Substitutions in an antibody Fv modelled against the TonB C-terminal domain

The site on the C-terminal domain of TonB posed a problem of mixed chemistry. A helical stretch and a neighbouring loop presented acidic, basic and nonpolar side chains close together, so a binder had to cover hydrophobic surface while accommodating charges of both signs. All structures and binding effects reported here were inferred by computation, and none was observed experimentally.

Target sequence: MARRRIQLVWLVAALLLVCSARARAEEEKVNTIREAIAKIGSCWKPPPLARANPIDITVIVSFNRAGEILGRPRITYESEQATDNDRVEYRVAVMEALQRCSPMPFTDSMAGAVAGRPFAIQFHNRKPPPPQPTEKRAWLTPKIL

Starting design: VH: QVQLQQSGPGLVKPSGTLSLTCAVSGASITSENQLSWVRQSPGRGLEWIGGIELGLTPLYSPSLKSRVTMSVDQPKNQFSLHLTSVTAADTAVYYCAREYNNIYYWGQGTLVTVSS VL: DIQLTQSPSSLSVSVGDRVTITCRASQAIGSALAWYQQKPGKAPKLLLYAASTLQSGVPSRFSGSGSGTDFTLTISSLQPEDFATYYCQHSWLMTFFGGGTKVEIK

Predicted starting complex, target first:
Amino acid sequence: MARRRIQLVWLVAALLLVCSARARAEEEKVNTIREAIAKIGSCWKPPPLARANPIDITVIVSFNRAGEILGRPRITYESEQATDNDRVEYRVAVMEALQRCSPMPFTDSMAGAVAGRPFAIQFHNRKPPPPQPTEKRAWLTPKIL
Amino acid sequence: QVQLQQSGPGLVKPSGTLSLTCAVSGASITSENQLSWVRQSPGRGLEWIGGIELGLTPLYSPSLKSRVTMSVDQPKNQFSLHLTSVTAADTAVYYCAREYNNIYYWGQGTLVTVSS
Amino acid sequence: DIQLTQSPSSLSVSVGDRVTITCRASQAIGSALAWYQQKPGKAPKLLLYAASTLQSGVPSRFSGSGSGTDFTLTISSLQPEDFATYYCQHSWLMTFFGGGTKVEIK
Repeated sequence: MARRRIQLVWLVAALLLVCSARARAEEEKVNTIREAIAKIGSCWKPPPLARANPIDITVIVSFNRAGEILGRPRITYESEQATDNDRVEYRVAVMEALQRCSPMPFTDSMAGAVAGRPFAIQFHNRKPPPPQPTEKRAWLTPKIL
Repeated sequence: QVQLQQSGPGLVKPSGTLSLTCAVSGASITSENQLSWVRQSPGRGLEWIGGIELGLTPLYSPSLKSRVTMSVDQPKNQFSLHLTSVTAADTAVYYCAREYNNIYYWGQGTLVTVSS
Repeated sequence: DIQLTQSPSSLSVSVGDRVTITCRASQAIGSALAWYQQKPGKAPKLLLYAASTLQSGVPSRFSGSGSGTDFTLTISSLQPEDFATYYCQHSWLMTFFGGGTKVEIK
């Protein structure tokens, strides 16, 4: 009887410690795809118009459970009309934005949903579009706020 | 086994053009590779010169970009470096490198001396 | 631009010593850091990538740790063949190298 009560107290204490750690992680605030896009948008600083013409650039990026970027982000699209200078300026700005956002502060729930999955993110220097209904395939459709 | 074999002249006159070629064997050059040139002068560390990926505009070190051109010959499975207007400061061992999944495969190195 | 600062710039050590080399990035780079060994007259050889992943064929006495801005390469018991210069590297878009750490056998 005494050993079972001691084991139960240790199991409850271990569960409480795990719950406390999880609660602290969830206070770090990225729990939805919309929040992830908003966070990345907050890290985005487009090249000034004096340095580069506005272009679109799309990058594929993946994250681990800790919110760190997995592997090398891959550029999959740049506007066809871009000059060589525009492409260089935007590539650098995108990589700096991803570095500023790394690690992404995922909740445990969000970390489980995103780990290893690719994000296609479009960066641009245009006026944001009007708000749209929630997209069913946000992972495959680039979004910048 | 992936191997990178460098070729090109080891002596270049001042104001001339340094030209090197890197031939890749054991793997094809694809859009998943970054192909790079790196140099190392005496008393200095490794210096990245530039990188190129198929279908993308090359990226060059800011200090060298006005003098550097890189290219890929995909049918020959080769990539090349051209550095113009060379001076004695460009004397170094030049390495080519191929990246795949964050792993660099290096060429053997070519000492290029800039001297009259 | 990212700066990678290695320390120390050189070490004099004895066979069997534990060796620790650090690399600091000027911006957070997650775990995207590699370590290379270079012996005189040879091209750099990859030791670790993704901060802590040991490359195939590299002895287990080499290990790496760190994330964000601070990274460490450790040689648990230095061997005579470990005399070399060690470089850290980051290469998401542009490639950056640390200044190197020359490990000399005392």

Residues were numbered sequentially along each chain, without an antibody numbering scheme. Binder residues are labelled VH or VL. In the starting model, VH Glu53 and VH Glu99 formed salt bridges with target Arg72, VL Trp92 lay against the loop carrying that arginine, and VH Thr57, VH Leu59 and VL Leu93 met the helix. Each variant was made from, and compared with, the best design up to that point, termed the parent.

(1) On the prediction, VH Glu32 to Asp together with VH Leu56 to Val would make binding much weaker. In the parent, VH Glu32 in CDR-H1 only grazed target Arg72 and Arg74, while VH Leu56 in CDR-H2 packed against target Ile75. Both substitutions shortened a side chain and may have withdrawn it from the surface. The variant could not be placed reliably on the target, and this comparison alone did not separate the two effects. The parent was retained.

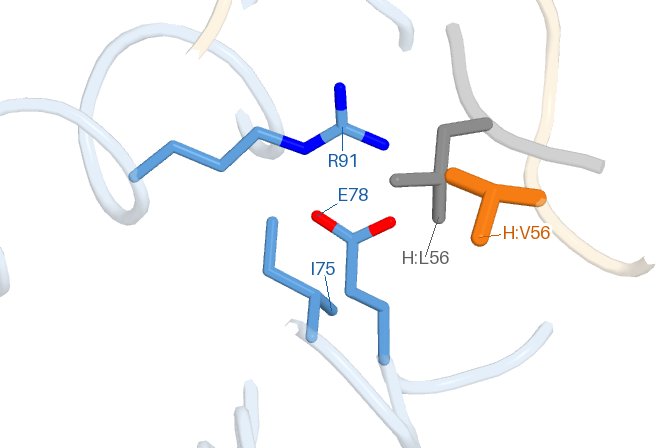
VH Leu56 to Val near target Ile75, Glu78 and Arg91, with the old side chain in gray, the new one in orange and target residues in blue. These views use one predicted model apiece and draw its polar contacts as dashes; only those that persist from model to model count as bonds in the text.

(2) According to the prediction, VH Glu99 to Ala made the binder far worse at holding the target. This CDR-H3 glutamate had formed a salt bridge with target Arg72, which the methyl group of alanine could not replace. No dependable binding geometry emerged, suggesting that the charge pair helped to anchor the complex. Glutamate was kept.

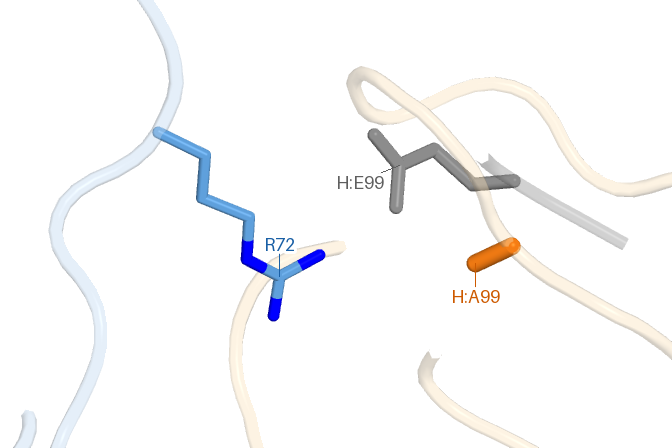
VH Glu99 to Ala, shown with target Arg72.

(3) Checked in silico, VL Ser91 to Thr looked like a downgrade in binding. The CDR-L3 serine had made only marginal contact with target Arg72, and the position of the variant on the target was uncertain. The added methyl group may have crowded the loop, but the contacts did not explain the loss. The substitution was dropped.

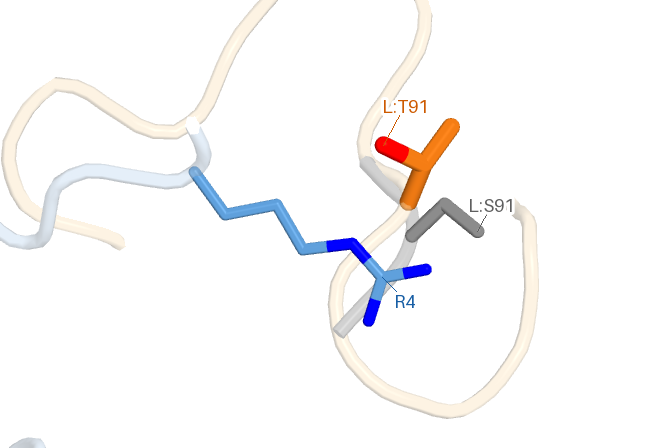
VL Ser91 to Thr, shown with target Arg4.

(4) When VH Leu59 to Tyr and VL Ile29 to Ser were introduced into the parent, predicted binding declined. VH Leu59, in CDR-H2, had rested on target Val88 and Arg91, whereas VL Ile29, in CDR-L1, only brushed target Gln99. Tyrosine may have been too bulky for the helix surface, or serine may have removed hydrophobic support from CDR-L1. The model gave no reliable arrangement in which to examine either possibility, and neither substitution was kept.

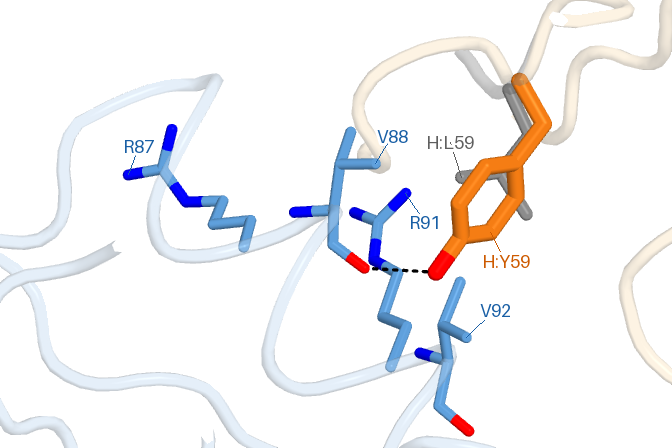
VH Leu59 to Tyr, shown with target Arg87, Val88, Arg91 and Val92.

(5) VH Thr57 to Gly combined with VL Trp92 to Tyr appeared strongly detrimental to predicted binding. The CDR-H2 threonine had packed against target Asp84 and Arg87 and made a backbone hydrogen bond to Arg91. The CDR-L3 tryptophan had covered target Ile69, Arg72, Pro73 and Gln99 and hydrogen-bonded to the backbone of Gly71. Glycine removed a side chain and tyrosine offered a smaller ring system, so either could have cost packing. The variant lacked a trustworthy placement and was discarded.

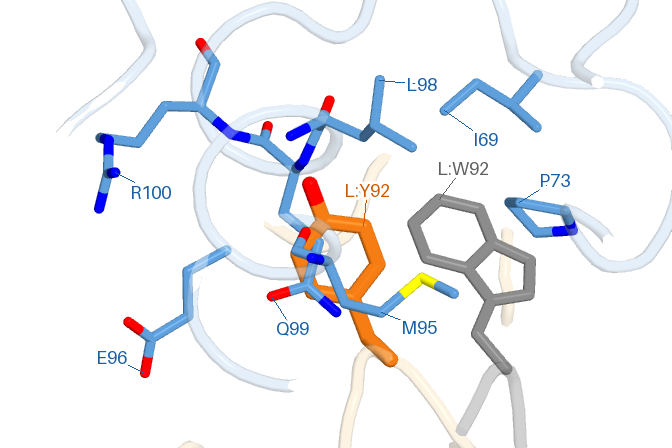
VL Trp92 to Tyr, with the variant laid onto the parent's pose, among target Ile69, Pro73, Met95, Glu96, Leu98, Gln99 and Arg100.

(6) VH Leu56 to Val, modelled alone, was a probable large impairment of binding. Again no well-defined complex resulted. This substitution was therefore sufficient for a loss like that of variant 1, although the effect of VH Glu32 to Asp remained unknown. Valine is shorter than leucine and branches nearer the backbone, so it plausibly failed to reproduce the packing against target Ile75. Leucine was retained.

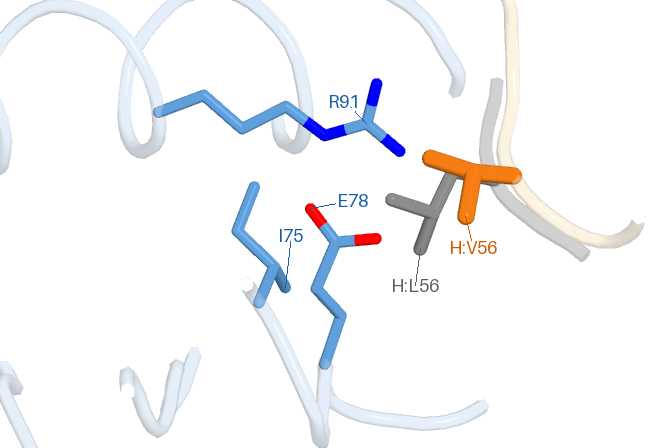
VH Leu56 to Val as a single substitution, shown with target Ile75, Glu78 and Arg91.

(7) On the prediction, VH Thr57 to Asp would weaken binding greatly. The threonine had lain against target Asp84 as well as Arg87, so a carboxylate here may have been repelled by the acidic residue despite the arginines nearby. This remained an inference, because the variant's contacts could not be established. The parent stood.

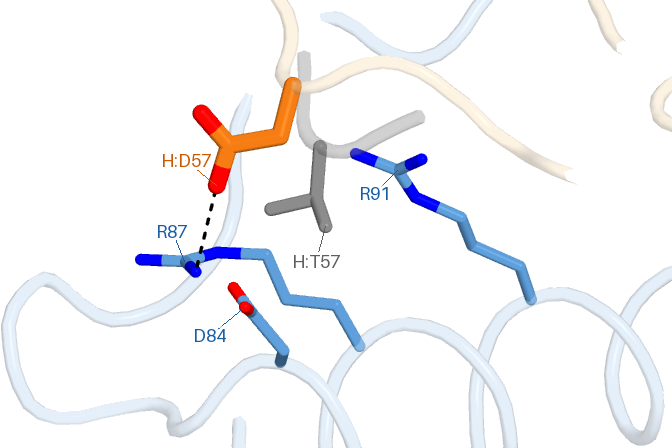
VH Thr57 to Asp, shown with target Asp84, Arg87 and Arg91.

(8) According to the prediction, VL Ser31 to Arg left the binder worse at holding the target. The CDR-L1 serine had hydrogen-bonded to target Glu68. Arginine could in principle have paired with that glutamate, but no credible binding mode was found. Its long side chain may have been poorly suited to such a close approach, and serine was kept.

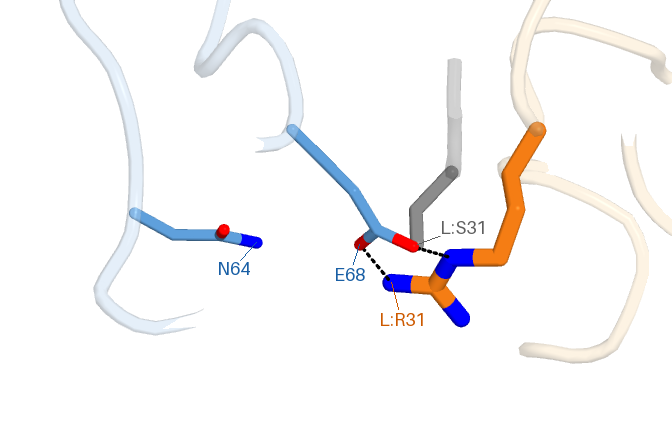
VL Ser31 to Arg, shown with target Asn64 and Glu68.

(9) Checked in silico, VH Glu99 to Asp with VL Met94 to Arg looked like an upgrade in binding. Aspartate preserved the salt bridge to target Arg72, consistent with a need for negative charge there, as variant 2 had suggested. In CDR-L3, the methionine had only skimmed target Val92, and the arginine made similarly light contact with Val88 and Val92. Elsewhere, VH Gln34 gained packing on target Arg72 and VL Trp92 on target Leu98, while VH Ser31 lost a backbone hydrogen bond to target Arg74. The shorter acid may have allowed a closer fit, but neither substitution could be credited alone. This variant became the parent.

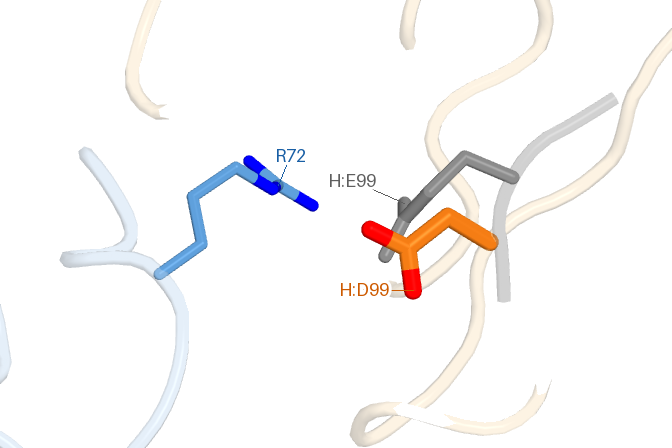
VH Glu99 to Asp, shown with target Arg72.

(10) When VH Thr57 to Arg and VL Ile29 to Val were introduced, predicted binding improved. In this parent the threonine had contributed a backbone hydrogen bond to target Arg91. Arginine instead formed a salt bridge with target Glu89, hydrogen-bonded to Asn85 and packed on Val88, using both its charged tip and its aliphatic stem. VL Val29 made no persistent contact, where isoleucine had just touched target Gln99.

The binder also shifted. VH Glu53 exchanged target Arg72 for Arg91 as its salt-bridge partner, and VH Leu56 settled on target Arg87 and Val88. The contacts of VH Gln34 with target Arg72 and of VL Ser31 with target Glu68 were lost. A cation suiting the acidic residues of the helix would agree with variant 7, although the arginine was not tested alone. Both substitutions were carried forward.

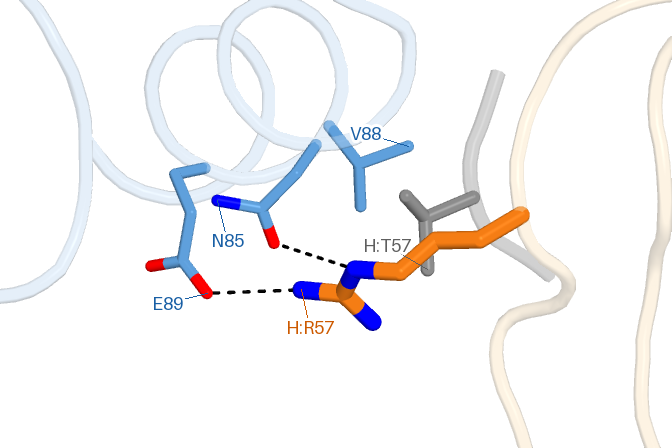
VH Thr57 to Arg, with the old binder laid onto the new pose, near target Asn85, Val88 and Glu89.

(11) VH Arg57 to Pro together with VL Trp92 to Phe appeared highly detrimental to computed binding. Proline packed on target Asp84 and Arg87 but lacked the arginine's contacts with Asn85, Val88 and Glu89. Phenylalanine retained target Ile69, Pro73, Met95 and Gln99, but lost Arg72, Leu98 and the hydrogen bond to Gly71, having no indole NH to donate. The binder moved, breaking the VH Glu53 salt bridge and the VH Leu56 packing. Gains in VL, including hydrogen bonds from Ser31 to target Glu68 and His90 to target Gln99, apparently did not compensate. As in variant 5, both positions had changed, so the loss could not be apportioned. The variant was rejected.

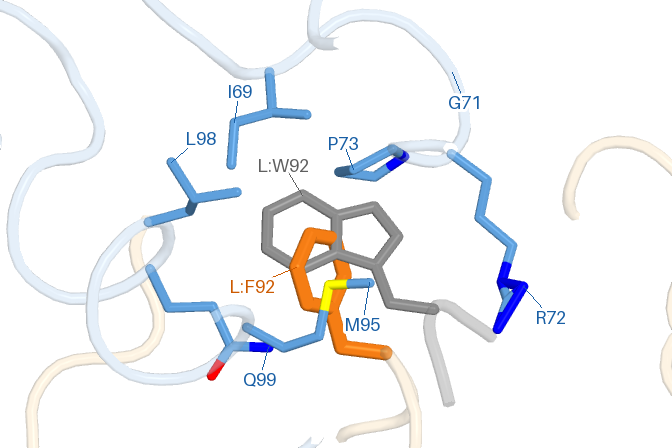
VL Trp92 to Phe, shown with target Ile69, Gly71, Arg72, Pro73, Met95, Leu98 and Gln99.

(12) VL Gln27 to Lys with VL Ser31 to Ile, both in CDR-L1, probably made little difference to modelled binding. Lysine replaced packing on target Gln99 with a salt bridge to Glu96. Isoleucine packed on target Glu68, giving up the serine's contact with Leu70 and its hydrogen bonds to the backbones of Ile69 and Gly71. The complex rearranged, returning VH Glu53 to target Arg72 and VH Leu56 to target Ile75, and restoring VH Gln34 packing on Arg72. Gains and losses seemed to offset each other, and the parent was kept.

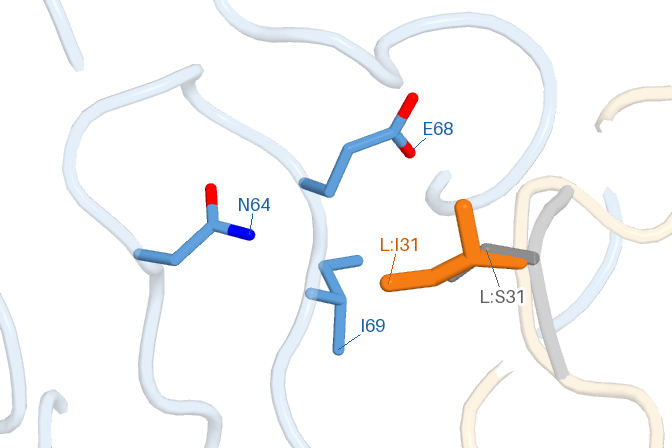
VL Ser31 to Ile, with the old binder laid onto the new pose, near target Asn64, Glu68 and Ile69.

(13) On the prediction, VH Asn102 to Gly would make binding stronger. This CDR-H3 position lay only at the fringe of target Arg72, both before and after substitution. No contact was gained, and VL Gln27 and VL Ala28 lost theirs with target Gln99, so the contacts did not account for the result. Glycine may have relieved strain or crowding in the loop. The variant became the parent.

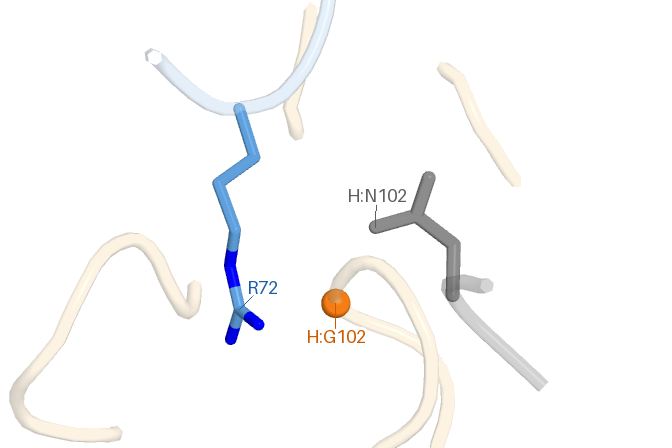
VH Asn102 to Gly, with the old binder laid onto the new pose, near target Arg72.

(14) According to the prediction, VH Gly55 to Lys with VH Leu56 to Arg made the binder much worse at holding the target. The CDR-H2 glycine had lightly touched target Asp84 and Arg87, and lysine found no stable partner. VH Arg56 traded the leucine's packing on target Arg87 and Val88 for a salt bridge with Glu78, but came close to the like charge of Arg91. VH Glu53 lost its salt bridge to that arginine, and VH Arg57 lost target Asn85 and Val88, although VH Gln34 gained a hydrogen bond to target Arg72. Repulsion and lost packing were plausible causes, with the share of each substitution unresolved. Neither was kept.

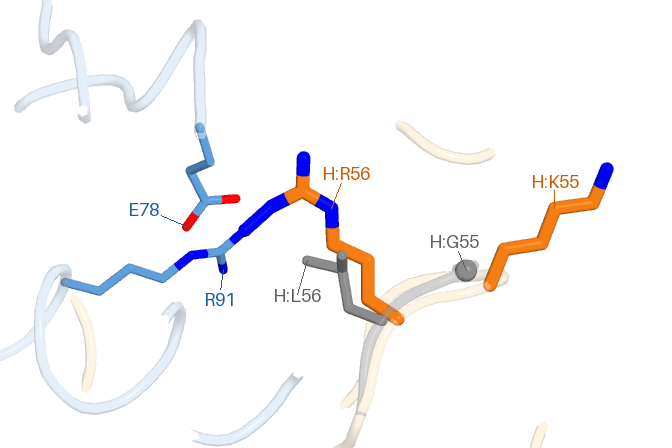
VH Leu56 to Arg and VH Gly55 to Lys, with the old binder laid onto the new pose, near target Glu78 and Arg91.

The best design overall was variant 13, which carried VH Thr57 to Arg, VH Glu99 to Asp, VH Asn102 to Gly, VL Ile29 to Val and VL Met94 to Arg. Its predicted binding was far better than that of the starting design, and its interface was modelled with moderate confidence.

Final design: VH: QVQLQQSGPGLVKPSGTLSLTCAVSGASITSENQLSWVRQSPGRGLEWIGGIELGLRPLYSPSLKSRVTMSVDQPKNQFSLHLTSVTAADTAVYYCARDYNGIYYWGQGTLVTVSS VL: DIQLTQSPSSLSVSVGDRVTITCRASQAVGSALAWYQQKPGKAPKLLLYAASTLQSGVPSRFSGSGSGTDFTLTISSLQPEDFATYYCQHSWLRTFFGGGTKVEIK

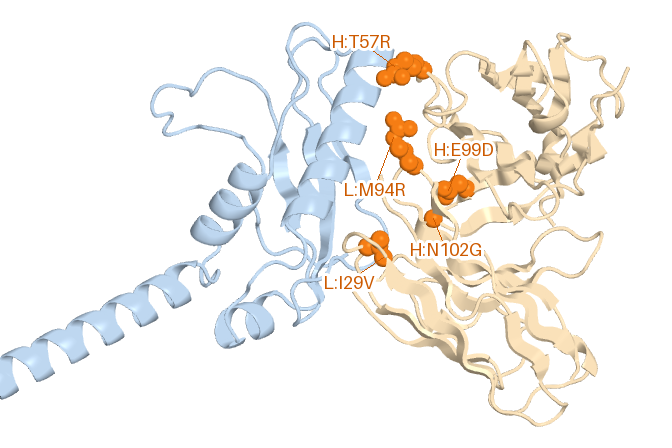
The whole final complex, with the target in pale blue, the binder in pale orange and side chains that differ from the start as orange spheres.

Overall, the predictions favored charges matched to their local partners around a nonpolar core. The polar anchors were an acid at VH 99 for target Arg72, glutamate at VH 53 for target Arg91, and arginine at VH 57 reaching target Asn85 and Glu89. Leucines at VH 56, VH 59 and VL 93 covered the helix around target Val88, Val92 and Met95, while VL Trp92 spanned loop and helix and hydrogen-bonded to target Gly71. Small residues were favored near the target loop, namely glycine at VH 102, serine at VL 91 and, less strictly, serine at VL 31.

The predictions disfavored alanine at VH 99, valine at VH 56, aspartate at VH 57, threonine at VL 91 and arginine at VL 31. Smaller aromatics at VL 92, tyrosine at VH 59 and positive charges at VH 55 and VH 56 also fared poorly, though only in paired substitutions. A new salt bridge was not sufficient for a predicted gain when it came at the expense of existing packing or placed a cation beside target Arg91.